The starting design was a 91-residue minibinder that laid its first and fourth helices against a mostly helical surface of the 3-isopropylmalate dehydratase small subunit from Saccharopolyspora erythraea.

Target sequence: MEPFKTHTGVGVPLRRSNVDTDQIIPAVYLKRVSRTGFEDALFAAWRADDDFILNNPHFRNGSVLVAGPDFGTGSSREHAVWALKDYGFRVVISSRFADIFRGNSGKQGLLAARCEQSDVELLWKVLETEPGTSVTVDLEARTVHAKDLTVPFEIDDYTRWRLLEGLDDIGLTLRQAETIDTFEKTRPSFKPATLPARAG

Starting binder: GEEREAAELALIASRYGKFILKLYEGDYEEAFAALKEIESNIPAFEGFEAEAKEIVERNPDDVEEAYNQIDQVQGRKFNKYFEDVRRRRRQ

The two are predicted to dock like this:
């Protein structure tokens, strides 16, 4: 996983609260066996409306989503993260995330940045006034910057550490091999394809 | 200081990585010993081995679910560790 230090990309103002996983990725897409290729699934029901924000050319290629409170509720949290990442998002900004969504996003390299709702509203105004404005999110400083606006965000220390270091589970295994064990080979996937790893 | 924290973070990453590897290999004795090394050196991780054992016992046929639950414990203890680091820096 690539280390996350800073990301700069077009900010997408999504003025919606209580965005659940069925809205992020409709249930029909959960039947897929792949863990990638979900870019067409992201907000698919809403994207059918020509007026939906991601159908606007200024926002279509956005990579920083600025949403209302209570983002990521529901039962399909892993697929929701896959859909966001596959579309091109690296950051979601909200004043409150469902706890499981927040945890899952960090492990997959998607930054869930918690800002006060008043700061979310300031970001919305900047992005709506000048569509296509870039947002810079600095994980080391814990700041969000757009034009003349800079606001802080919160993230738990464990998730921040894993993002800064680029530590998915494979990365942690490699750290063990490099510093303590002489285990020379890391499988392309940490998880076994058919059977648990055997002792030895 | 900064040297102590760097050493602690290196220990956490290295031993937790060993835990993941040994858990998926089915070598539970070595997996839990790796967590014990963390908790023996870093007070914020007190009880980590015992909590991990309980989780594995509750998930005997689903190593991935056991790992996901243990990783939640890891996150809580790591967050406590960094609270302790900030407390040390204020002194």

On the binder's helix 1, A13 rested against target W161, Y16 and I20 against L172, K18 against Q176, and S14 against I180. On helix 4, Y67 hydrogen-bonded to target D169, D71 formed salt bridges with target K107 and R162, and Q74, F78, N79, F82 and R86 gathered around target D157 and Y158.

All structures and effects of changes were computed, not measured. Each step was compared with the baseline, the best design up to that point.

Swapping in S14→D + R15→Y made a stronger predicted binder. On helix 1, position 14 traded its contact with target I180 for a salt bridge to R175 and a backbone hydrogen bond to Q176, while Y15 found no steady partner. The new charge pair may have helped, although the pose also moved. This became the baseline.

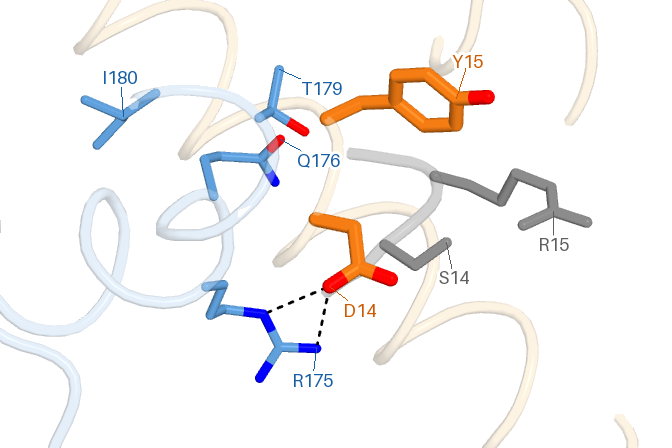
S14→D + R15→Y, with old side chains gray, new ones orange, and target R175, Q176, T179 and I180 blue. Dashes in these pictures mark polar contacts in a single prediction; the text goes by what most predictions agree on, which may be fewer bonds.

Under D14→S + Q74→N + F82→M, predicted binding was better. The binder repositioned and gave up its new salt bridge, but on helix 4 the shorter N74 added a hydrogen bond to target Y158, and M82 kept the contact with target D157. The bridge was apparently dispensable. All three changes were carried forward.

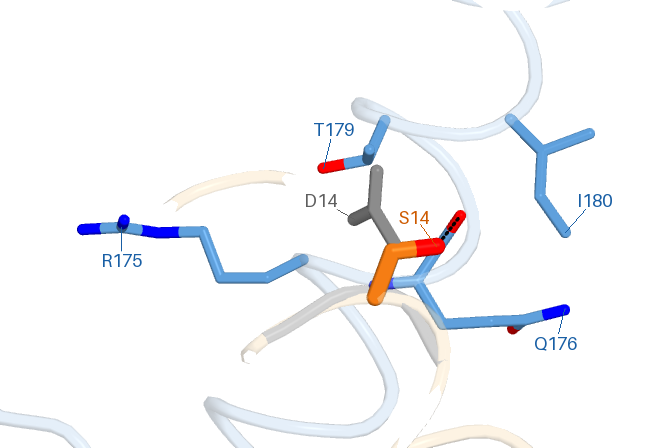
D14→S near target R175, Q176, T179 and I180, with the old binder overlaid on the new pose.

Computationally, the binder carrying Y15→R + Y16→F bound slightly more favorably, and it became the baseline. Y15, which had settled against target F183, gave way to an arginine grazing Q176, while F16 touched target L172 more lightly than tyrosine had. These looser contacts hardly explained the gain, though binder N68 acquired a hydrogen bond to target K107.

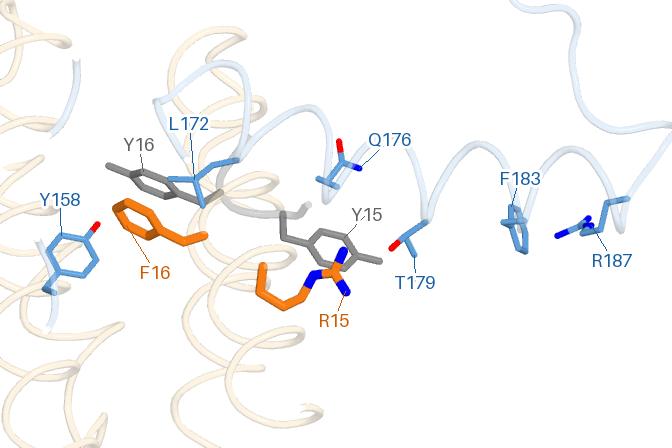
Y15→R + Y16→F with target Y158, L172, Q176, T179, F183 and R187.

The prediction for L23→F + N79→D was stronger binding, and both were kept. Position 23 made no lasting target contact either way. D79 preserved the hydrogen bonds to the backbone of target D157 and Y158 and added packing against D157. Aspartate accepts hydrogen bonds well from backbone amides at a helix's start, which may have outweighed repulsion from target D156 and D157.

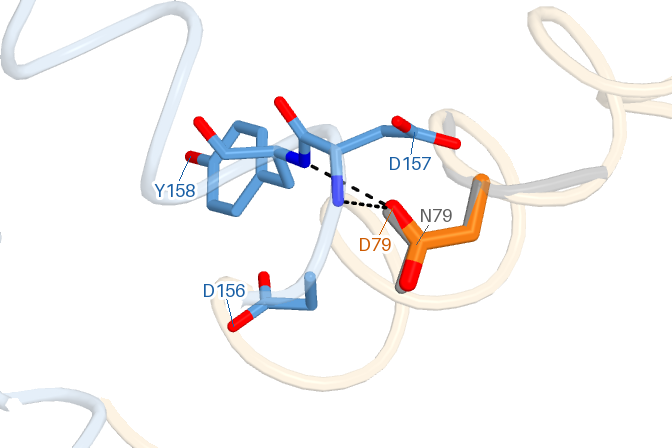
N79→D beside target D156, D157 and Y158, with the old binder overlaid on the new pose.

A10→F + I70→V + D79→N was worth a look because it impaired modelled binding, leaving the baseline in place. The bulky F10 spread from target T179 onto E178, I180 and F183 as the pose changed, V70 stayed off the interface, and N79 lost the packing against target D157. Broader contact at one position did not ensure a better design.

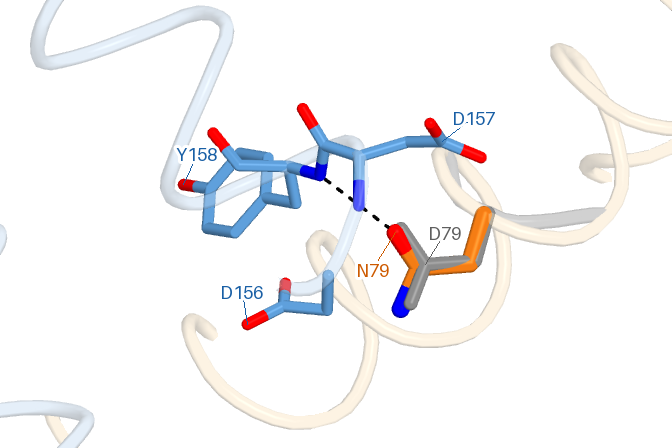
D79→N beside target D156, D157 and Y158, with the old binder overlaid on the new pose.

Introducing F16→Y + G75→A left a weaker predicted binder, and neither was kept. Y16 leaned more firmly on target L172, and A75 on target Y158, so these contacts offered no clear reason for the loss.

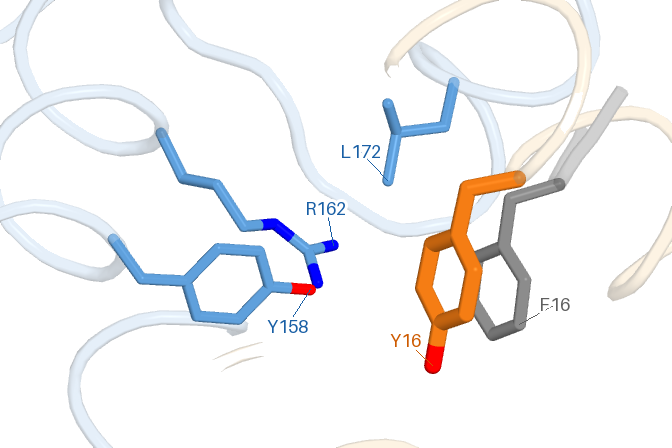
F16→Y among target Y158, R162 and L172.

With A7→E + I20→K, computed binding was far worse, and the pair was dropped. E7 gained a salt bridge to target R187, but K20 lost isoleucine's snug fit against target D169, L172 and T173. In the altered pose, binder Y67 also lost its hydrogen bond to D169. Putting a charge at a hydrophobic contact was the likely cost.

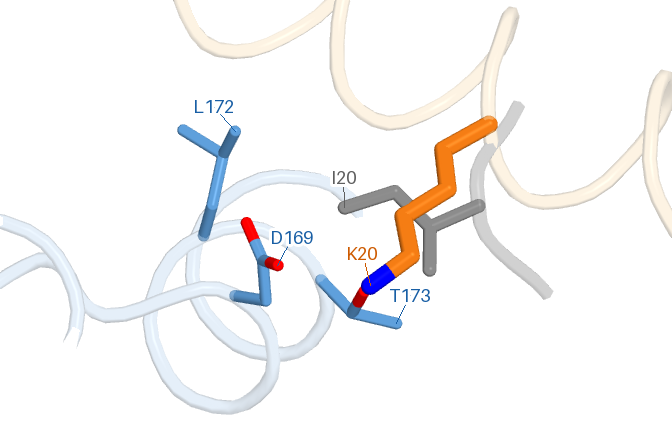
I20→K facing target D169, L172 and T173.

In the model, the binder carrying Q72→I + M82→H bound much less favorably than the baseline and was set aside. I72 pressed against target I100 and H82 hydrogen-bonded to target D157, but the binder moved and its R15 left target I180. The local contacts did not account for so large a drop.

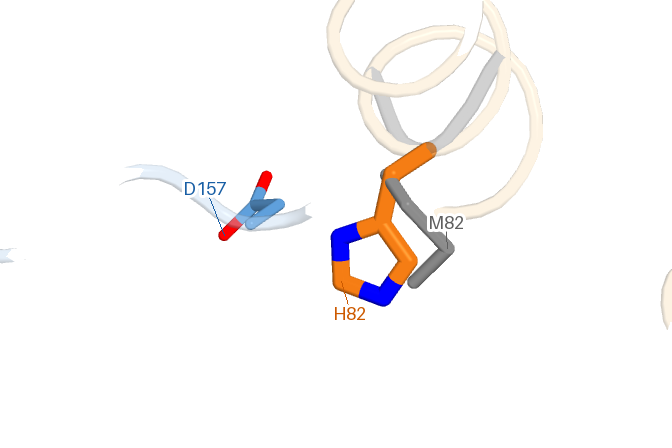
M82→H beside target D157, with the old binder overlaid on the new pose.

K18→E + Q72→L was predicted to weaken binding and was not retained. E18 made fuller contact with target Q176, as did L72 with target I100. However, binder L9 and R15 lost their baseline contacts with target W161 and I180, suggesting that the local gains came at the expense of helix 1's seating.

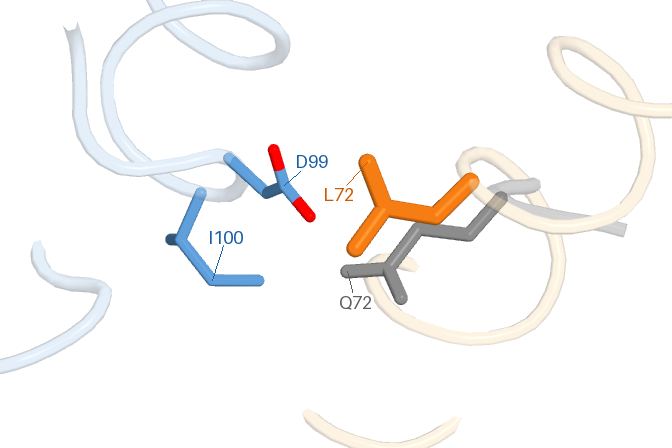
Q72→L next to target D99 and I100.

Q72→L + F78→M merited a look because it sharply impaired predicted binding, and it too was discarded. L72 again met target I100, while M78 still reached target Y158 and W161 but no longer D157, and the pose changed. A flexible methionine probably substituted poorly for a flat ring among aromatic neighbors.

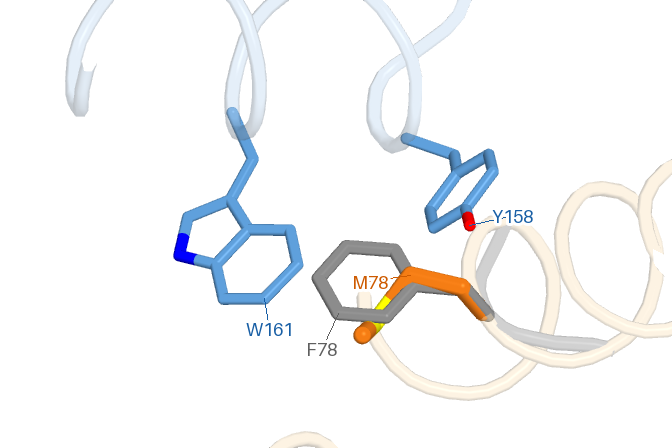
F78→M against target Y158 and W161, with the old binder overlaid on the new pose.

Swapping in R15→I + Y67→N gave a weaker predicted binder, so the baseline stood. I15 lost touch with target I180, and the short N67 only brushed target D169, without tyrosine's hydrogen bond. As the binder moved, its D71 also lost the salt bridge to target K107. Either change could have been responsible.

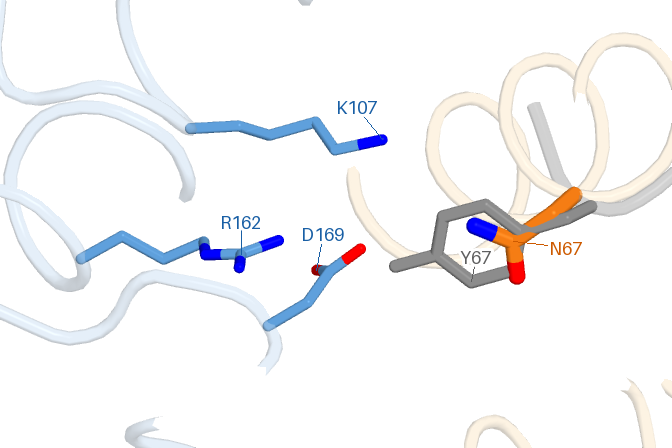
Y67→N near target K107, R162 and D169.

Under G17→Y + D71→Q, modelled binding was far worse, and both were rejected. Neutral Q71 hydrogen-bonded to target Y158, R162 and D169 but could not form aspartate's salt bridges. Y17 added bulk against target L167 and I170, and binder I20 came away from target L172 and T173. Lost charge pairing and crowding were both plausible causes.

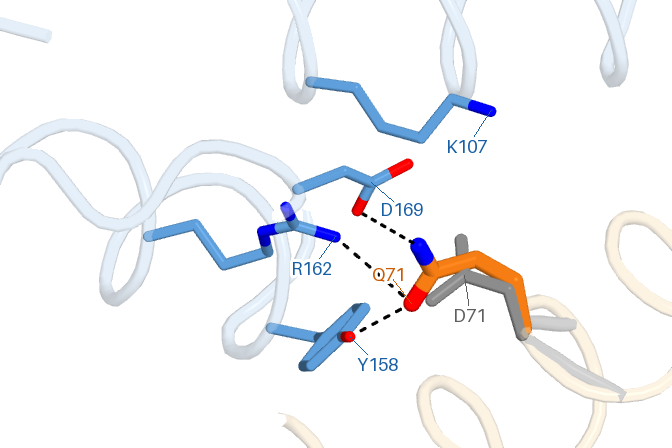
D71→Q among target K107, Y158, R162 and D169, with the old binder overlaid on the new pose.

Computationally, the binder carrying Y67→K + R86→E bound comparably to the baseline, which was retained. In an adjusted pose, K67 formed a salt bridge with target D169, though close to the positive K107, while E86 replaced a bridge to target D157 with a like-charge encounter. Gains and losses may have cancelled.

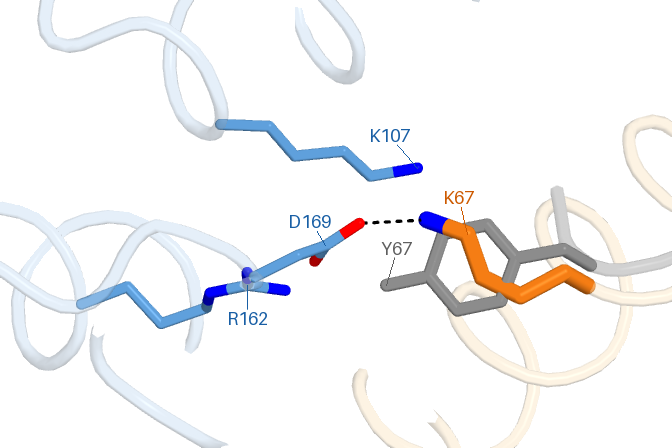
Y67→K near target K107, R162 and D169.

The prediction for S14→A + G75→A was essentially unchanged binding, so neither was adopted. A14 sat against target Q176 and T179 as serine had, suggesting that the hydroxyl mattered little. A75 made closer contact with target Y158 without evident benefit.

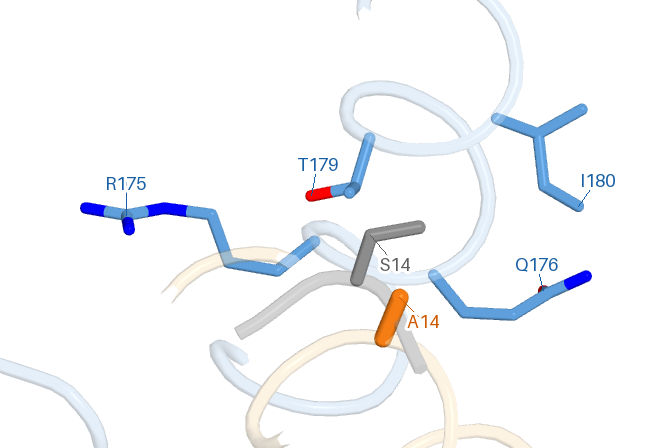
S14→A beside target R175, Q176, T179 and I180.

A13→P + S14→A deserved attention because it greatly reduced predicted binding, and it was not carried forward. P13 still touched target W161, but the binder shifted, and its L9, R15 and I20 all lost contacts. Since A14 had just been tolerated, suspicion fell on proline, which lacks the backbone hydrogen a helix needs.

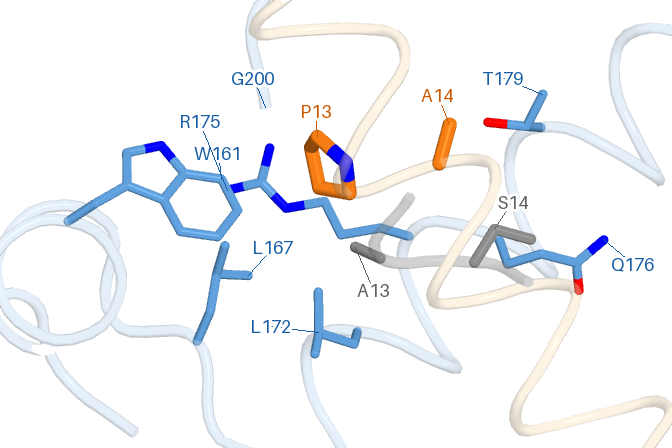
A13→P + S14→A with target W161, L167, L172, R175, Q176, T179 and G200.

Introducing F32→H + Q72→L + K77→H left an about equally good predicted binder, and the baseline stayed. Neither H32, on helix 2, nor H77, on helix 4, engaged the target, while L72 lay against target D99 and I100. This hinted that the earlier losses with L72 owed more to its companion changes.

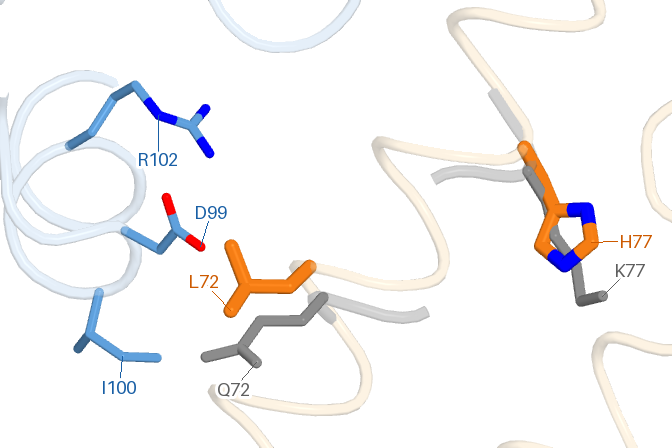
Q72→L + K77→H with target D99, I100 and R102.

The best design overall came from the fourth step. It differed from the start by Y16→F + L23→F + Q74→N + N79→D + F82→M and was predicted to bind far better, with a confidently modelled interface.

Final binder: GEEREAAELALIASRFGKFILKFYEGDYEEAFAALKEIESNIPAFEGFEAEAKEIVERNPDDVEEAYNQIDQVNGRKFDKYMEDVRRRRRQ

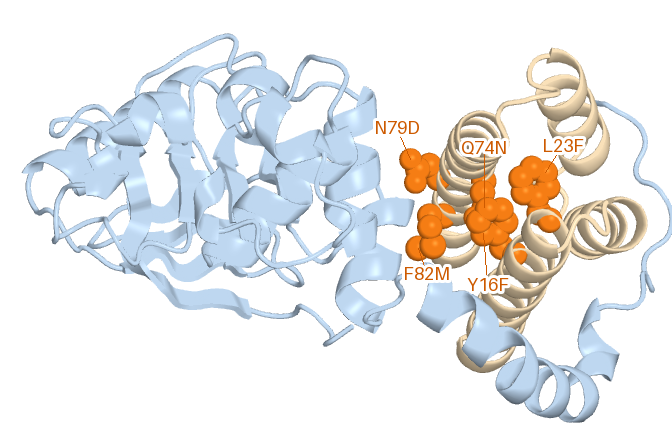
The whole final complex, with the target pale blue, the binder pale orange, and side chains that differ from the start as orange spheres.

Against this target, the predictions favored a helix 4 with an acidic D71 for target K107 and R162, an aromatic F78 for target Y158 and W161, and short polar side chains, N74 and D79, hydrogen-bonding around target D157 and Y158. Binder M82 supplied packing against D157, and R86 an opposite charge. Position 67 seemed to need enough reach to bond with target D169, as tyrosine or lysine could. On helix 1, they favored a hydrophobic I20 against target L172 and T173, L9 and A13 against target W161, and small residues at 10, 14 and 17.

The predictions argued against proline at binder position 13, bulk at 10 or 17, a charge at 20, a neutral 71 and loss of the ring at 78, while extra packing at 72 or 75 brought no evident gain. Because every step combined changes, each of these single-position preferences remained an inference.